# Fitting a nanobody to a Bacillaceae sulfurtransferase

This site on a Bacillaceae sulfurtransferase mixes tyrosine rings, acidic side chains and exposed backbone. A nanobody must cover the nonpolar surfaces while compensating polar groups for the water they lose. Structures and binding changes here come from computer prediction, with nothing measured in the lab.

Target sequence: MFIYTVSAIGAGLLYMLYKRYVPVLGVPCREDFSDQLDSNDILLDIRDYNVASKNPINGSYSIPAAYLLRYMEEIPGKQVHIVASDRLEKNWAIRVLRKKGYRVIGYSLAGCGCQ

Starting nanobody: EVQLVESGGGLVQPGGSLTLSCAASGFTFRVHIMAWYRQAPGKKRELVAGITPVGRTDYMDSVKGRFTISRDNAKNSVYLQMNSLRAEDTAVYYCAATQFPLPRDDLDFYYWGQGTLVTVSS

Modelled complex:
């Protein structure tokens, strides 16, 4: 009994980590986003508010990842390029946006590029 | 260079109407929240109306039903239609823009116009 309970908890934790870290398919990393976006594409900055306000990205619409579910309908278009601080937030944001019918055409990681 | 240029202010009698315009340049207008603020002499600057990139509007209570904010993304312009004007509406009206759609009290994140004076007097 105890071994099966510990194993079930462990499997649940691994599944949650898997969902959190698995890369989303079909979204390229693009460092040259400002020159490649169409006039109808949205540059969506999901970095934390304090980071984005100190170093604003020209032409971006800034919704921190923590508020994305609440404010997603304020995004003024359906095709988005994401600027994120790290891969965990980027992966989560892409899944959430796709579930709501947004097309994520690319992403950038601020400060570290496309590794 | 960011520019917000207001026009349409003037002297109007109580009950009258006035349309303010704001022409914007130097930033990506379609992703900015646009707003009108006003400041009467000796008072703090206050939000009058705001409009999001998707067209959602919000108004201060005292102007609701009398003022209408609108935007034209093709002309990079925002407008404030003011009807049924009252003496208390007398102020300098400012056009403002921000790329940060979350509610904030910190006005440092806004671009500001020079203001246009609206005077409501008989």
């Amino acid at each position: 009994m105890f071994i099966y309970t510990v194993s079930a908890i462990g499997a649940g934790l691994l599944y949650m980590l898997y969902k959190r870290y698995v890369p989303v398919l079909g979204v390229p990393c693009r460092e040259d986003f400002s020159d490649q976006l169409d006039s109808n594409d949205i540059l969506l900055d999901i970095r934390d508010y304090n980071v984005a306000s100190k170093n604003p990205i020209n032409g971006s619409y800034s919704i921190p990842a923590a508020y994305l579910l609440r404010y997603m309908e304020e995004i003024p278009g359906k095709q988005v390029h994401i600027v994120a601080s790290d891969r965990l937030e980027k992966n989560w944001a892409i899944r959430v946006l796709r579930k709501k019918g947004y097309r994520v055409i690319g992403y950038s990681l601020a400060g570290c590029g496309c590794q | 260079e960011v520019q917000l240029v207001e026009s349409g202010g003037g002297l109007v009698q109580p009950g009258g109407s006035l349309t303010l315009s704001c022409a914007a340049s130097g930033f990506t207008f379609r992703v900015h929240i646009m707003a009108w603020y006003r400041q009467a002499p000796g008072k703090k600057r206050e939000l009058v109306a705001g409009i999001t990139p998707v067209g959602r509007t919000d108004y201060m209570d005292s102007v609701k039903g009398r003022f209408t904010i609108s935007r034209d993304n093709a002309k990079n312009s925002v407008y404030l239609q003011m009807n049924s004007l009252r003496a208390e509406d007398t102020a300098v009206y400012y056009c403002a823009a921000t790329q940060f759609p979350l509610p904030r009290d910190d006005l440092d994140f806004y671009y500001w116009g020079q203001g246009t004076l609206v005077t409501v007097s008989s």

Numbering runs sequentially along each chain, without an antibody scheme. Each step makes a mutation in the current lead, the best nanobody so far.

## p.Phe100Leu

Binder Phe100, in the CDR3 loop, rests against target Tyr49, Ala52, Ser53 and Ser62. Does p.Phe100Leu leave binding intact?

No, it impairs predicted binding, and Phe100 stays. The variant cannot be placed reliably, but leucine may cover this patch less well than a flat ring.

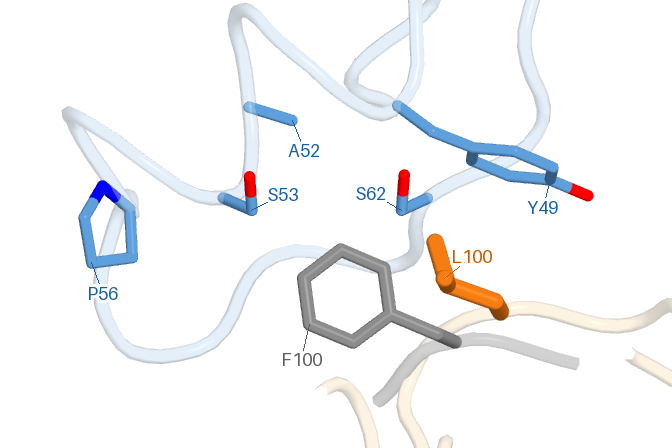
Binder p.Phe100Leu, old side chain gray and new orange, with target Tyr49, Ala52, Ser53 and Ser62 in blue. Here and below, any dashes link polar atoms that lie close in one sampled model; the description keeps to bonds found in a majority of the models.

## p.Phe100Glu

Does p.Phe100Glu, which offers those same target residues an acid, push affinity up or down?

Far down, by prediction, so the lead is unchanged. The pose is again uncertain; losing the ring and stripping water from a carboxylate are both plausible costs.

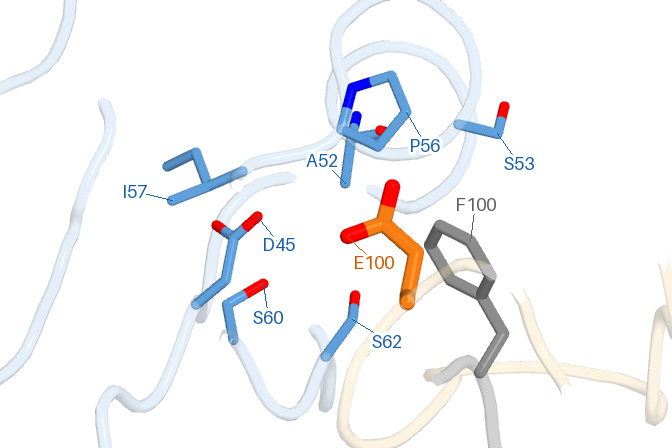
The p.Phe100Glu variant laid onto the earlier pose, with target Asp45, Ala52, Ser53 and Ser62.

## p.Leu102Asp

Binder Leu102, in CDR3, touches the target's helical Tyr67 and Tyr71. How would p.Leu102Asp change the interaction?

It is predicted to weaken it, and leucine remains. No dependable pose emerges, though a short, charged side chain probably suits these rings poorly.

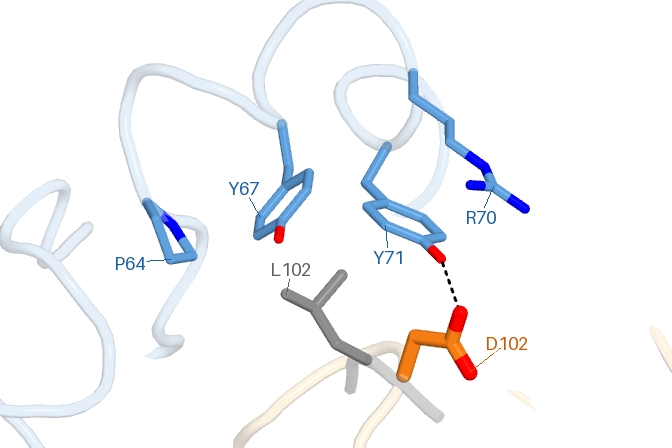
Binder p.Leu102Asp with target Pro64, Tyr67, Arg70 and Tyr71.

## p.Pro101Ile

Binder Pro101, in CDR3, leans on Tyr61 in a target strand. Does p.Pro101Ile weaken or strengthen binding?

It strengthens modelled binding and becomes the current lead. Ile101 keeps target Tyr61, adds Ile63 and Tyr71, and forms a backbone-to-backbone hydrogen bond with Ser62. Nearby, binder Pro103 meets target Tyr67 and Tyr71, while binder Leu102 leaves Tyr71. Proline lacks a backbone NH, so the gain may reflect both a new hydrogen-bond donor and wider nonpolar contact.

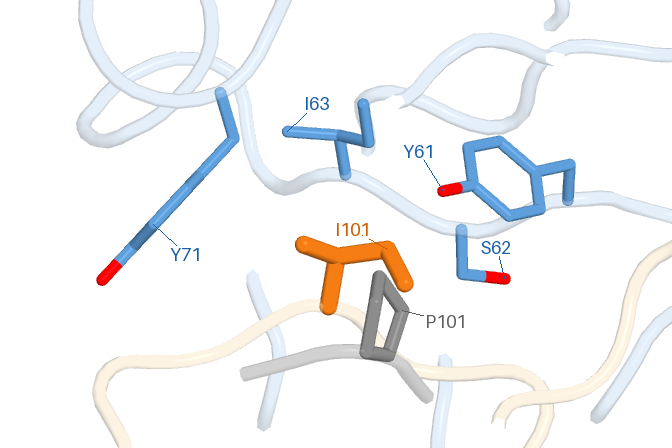
Binder p.Pro101Ile with target Tyr61, Ser62, Ile63 and Tyr71.

## p.Phe100Arg

In the new lead, Phe100 still covers target Tyr49, Ala52, Ser53 and Ser62. Does p.Phe100Arg raise, lower or preserve binding?

It sharply lowers predicted binding and is dropped. Arginine touches only target Tyr49, which loses its hydrogen bond to binder Asp108. This patch seems to disfavor either charge.

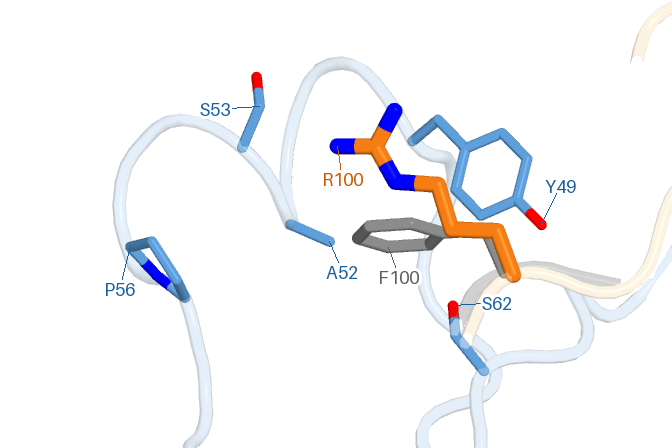
Binder p.Phe100Arg with target Tyr49, Ala52, Ser53 and Ser62.

## p.Gln99Asn

Binder Gln99, in CDR3, hydrogen-bonds to the target backbone at Ile57, Ser60 and Ser62, and to the Ser60 side chain. How does p.Gln99Asn change affinity?

It raises computed affinity and joins the lead. Asn99 retains only the backbone bonds to target Ser60 and Ser62, while binder Tyr110 gains a hydrogen bond to target Tyr49. The shorter amide may let the loop settle better, though its own contacts do not explain the gain.

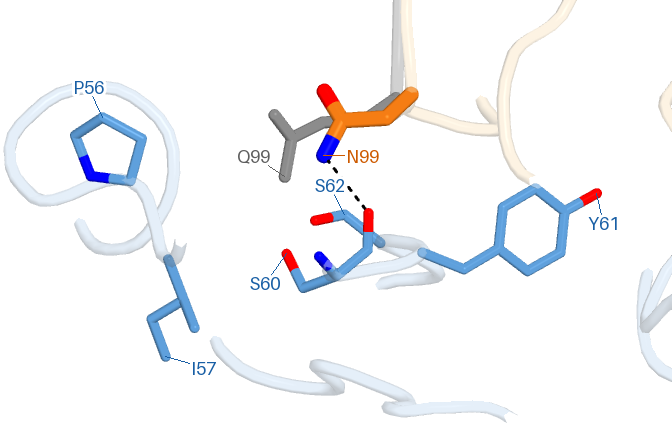
Binder p.Gln99Asn with target Ile57, Ser60 and Ser62.

## p.Phe100Ile

Binder Phe100 spans target Tyr49, Ala52, Ser53 and Ser62. Does p.Phe100Ile leave binding intact?

No, predicted binding suffers, and Phe100 stays. Isoleucine reaches only target Tyr49, and among other shifts, binder Tyr110 loses its bond to that residue. As with leucine, hydrophobicity alone appears insufficient.

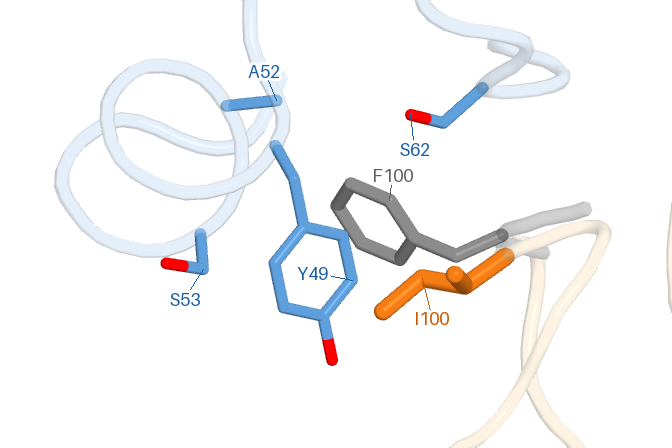
Binder p.Phe100Ile with target Tyr49, Ala52, Ser53 and Ser62.

## p.Thr52Asn

Binder Thr52, in CDR2, nestles against target Glu74 and hydrogen-bonds to it. In your opinion, does p.Thr52Asn push affinity up or down?

Down, in the prediction, so threonine remains. Asparagine keeps a hydrogen bond, but neither it nor binder Arg56 fits closely against target Glu74. Threonine's compact, branched shape probably matters alongside its hydroxyl.

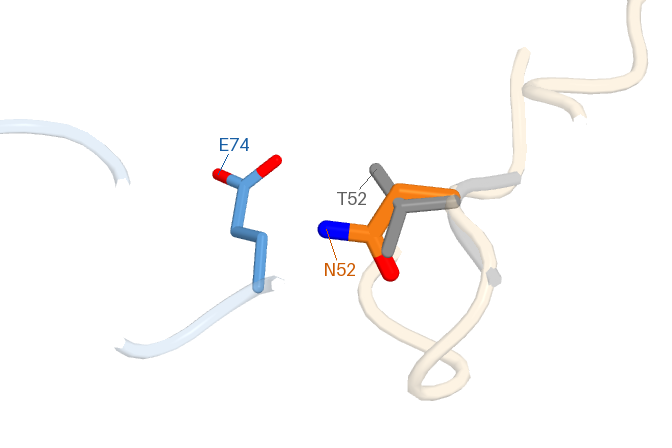
Binder p.Thr52Asn with target Glu74.

## p.Arg56Tyr

Binder Arg56, also in CDR2, lies against target Glu74 and forms a salt bridge with it. How would p.Arg56Tyr change the interaction?

It is expected to weaken it and is set aside. Tyrosine touches target Glu74 without a polar bond, and binder Thr52 loses its hold on that acid. The bulky ring may disrupt the local polar network.

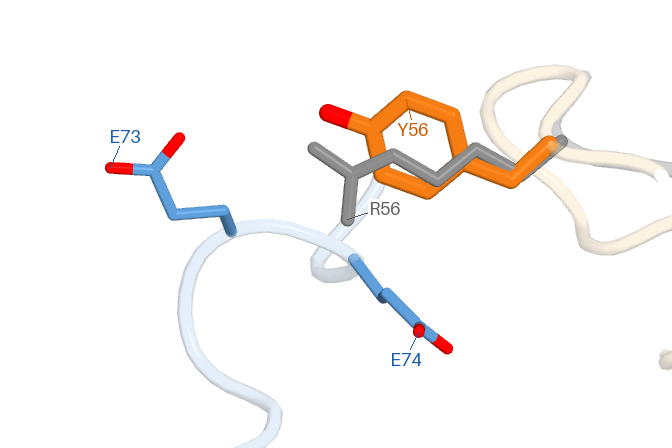
Binder p.Arg56Tyr with target Glu73 and Glu74.

## p.Thr28Arg

Binder Thr28, in CDR1, just grazes target Gly59. Does p.Thr28Arg weaken or strengthen binding?

Neither; predicted binding is about steady, and Thr28 stays. Arg28 contacts target Gly59 and hydrogen-bonds to the backbone of Ser39 and Asp41. Binder Arg30, however, trades its bond to target Asp41 for one to the Pro76 backbone, so the arginines may partly compete for the same loop.

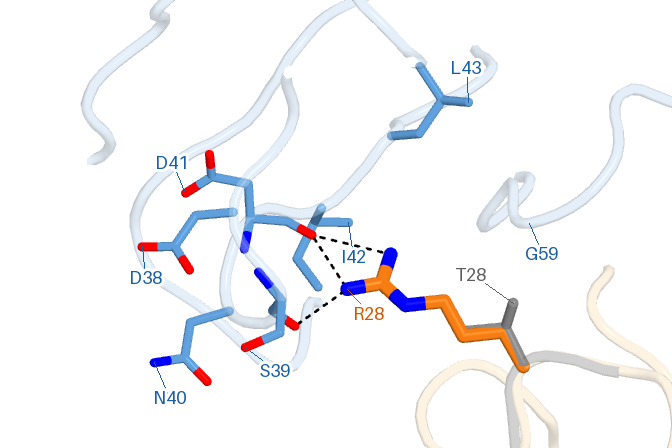
Binder p.Thr28Arg with target Ser39, Asp41 and Gly59.

## p.Asn99Trp

Binder Asn99 hydrogen-bonds to the target backbone at Ser60 and Ser62. Does p.Asn99Trp raise, lower or preserve binding?

It lowers modelled binding, so Asn99 remains. Tryptophan keeps the main-chain pairing with target Ser62 but loses the Ser60 bond. A small amide seems to fit here better than a longer amide or a large ring.

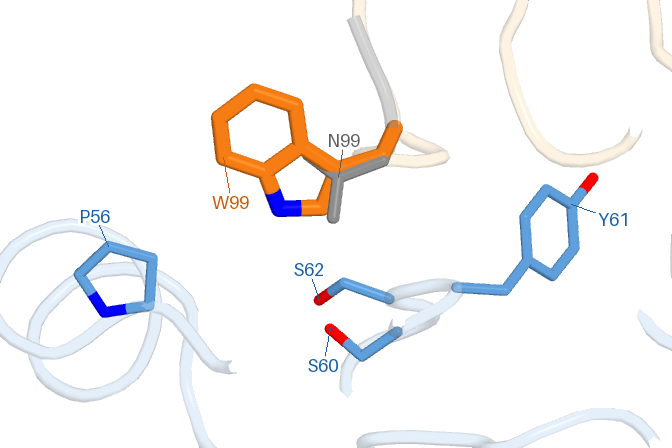
Binder p.Asn99Trp with target Ser60, Tyr61 and Ser62.

## p.Ile101Leu

Binder Ile101 touches target Tyr61, Ile63 and Tyr71 and pairs with the Ser62 backbone. How does p.Ile101Leu change affinity?

It raises predicted affinity and is carried forward. Leucine keeps those contacts and also reaches target Glu74, while binder Arg30 settles against target Asn40. Branching farther from the backbone may let the same nonpolar volume fit better.

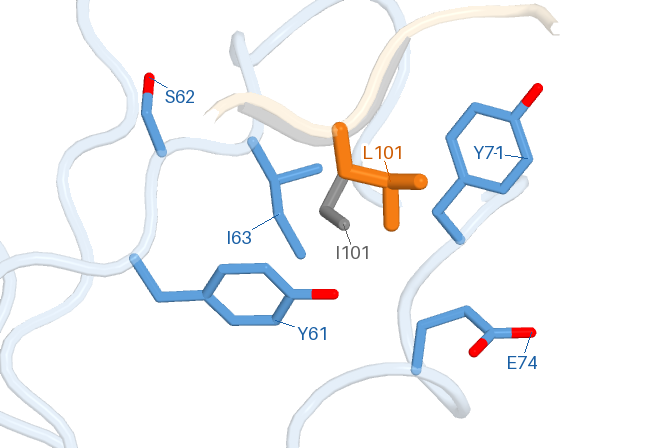
Binder p.Ile101Leu with target Tyr61, Ile63, Tyr71 and Glu74.

## p.Phe100Tyr

The binder's Phe100 ring still meets target Tyr49, Ala52, Ser53 and Ser62. Does p.Phe100Tyr leave binding intact?

Yes, predicted binding is essentially untouched, and the lead keeps phenylalanine. Tyrosine makes the same contacts, suggesting that the ring matters and the hydroxyl adds little.

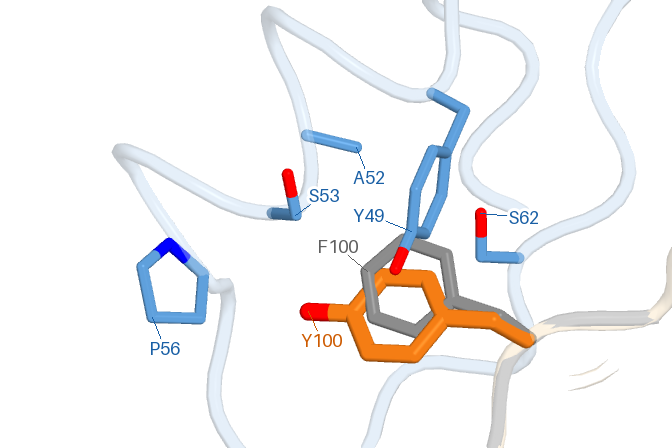
Binder p.Phe100Tyr with target Tyr49, Ala52, Ser53 and Ser62.

## p.Arg56Asn

Binder Arg56 holds its salt bridge to target Glu74. Would you expect p.Arg56Asn to push affinity up or down?

Neither direction, the prediction suggests, and Arg56 stays. Asparagine touches target Glu74 and hydrogen-bonds to it, so a neutral polar partner can apparently substitute for the positive charge.

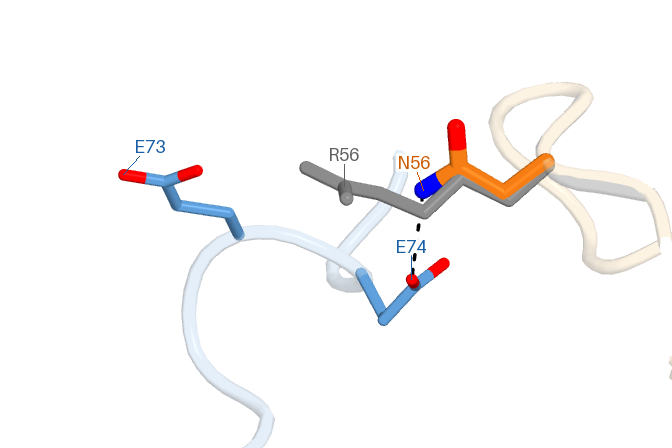
Binder p.Arg56Asn with target Glu73 and Glu74.

## p.Pro103Leu

Binder Pro103, in CDR3, sits against target Tyr67. How would p.Pro103Leu change the interaction?

It would weaken it, by prediction, and proline is retained. Leucine finds no consistent partner on the target. Proline's ring may both shape the loop and present a compact surface to the tyrosine.

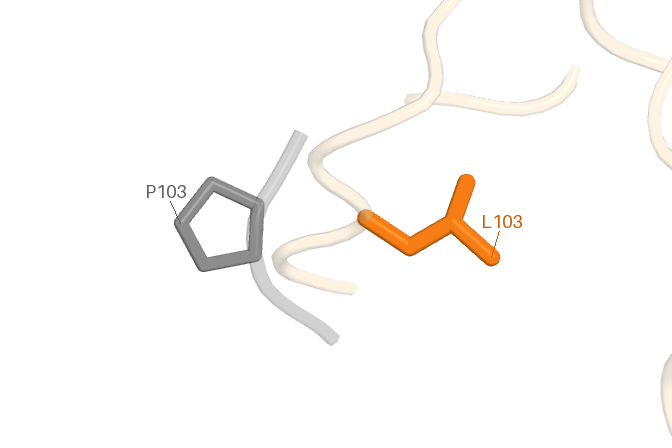
Binder p.Pro103Leu, with the old binder laid onto the new pose and no target residue near enough to draw.

## p.Asp108Asn

Binder Asp108, in CDR3, only brushes target Tyr49. Does p.Asp108Asn weaken or strengthen binding?

Neither; computed binding holds roughly steady, and Asp108 stays. Asparagine hydrogen-bonds to target Tyr49, perhaps merely replacing a bond to water.

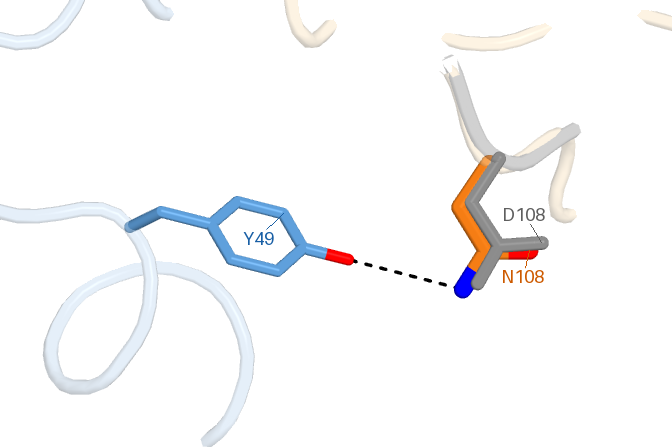
Binder p.Asp108Asn with target Tyr49.

## The design with p.Gln99Asn and p.Pro101Leu

The best design carries Asn99 and Leu101, the latter reached through isoleucine. Its interface is confidently modelled, and its predicted binding is far better than the starting nanobody's.

Final sequence: EVQLVESGGGLVQPGGSLTLSCAASGFTFRVHIMAWYRQAPGKKRELVAGITPVGRTDYMDSVKGRFTISRDNAKNSVYLQMNSLRAEDTAVYYCAATNFLLPRDDLDFYYWGQGTLVTVSS

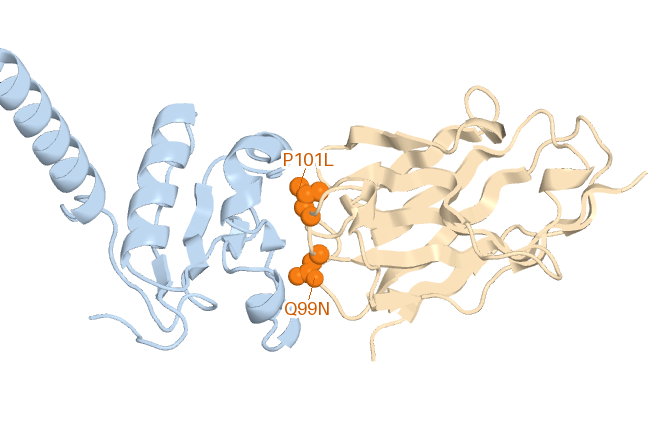
The final complex, target pale blue and binder pale orange, with the changed binder side chains Asn99 and Leu101 as orange spheres.

## What this target wants

The predictions favor a CDR3 that pairs with the target backbone at Ser62 and covers the surrounding tyrosines. On the binder, that means a short amide at 99, an aromatic ring at 100, and a nonpolar residue with a backbone NH at 101, where leucine does best of those tried. Binder Leu102 and Pro103 are worth keeping against target Tyr67.

In CDR2, they favor threonine at 52 and a polar partner for target Glu74 at 56, either arginine or asparagine. Binder Arg30, Val31, Pro53 and Val54 also contact the target, but their preferences are untested.

The predictions disfavor charged or aliphatic side chains at binder position 100, aspartate at 102, leucine at 103, asparagine at 52, and bulky rings at 56 or 99. Added hydrogen bonds from 28 or 108 bring no clear predicted gain, so fit appears to be a better guide than extra contacts.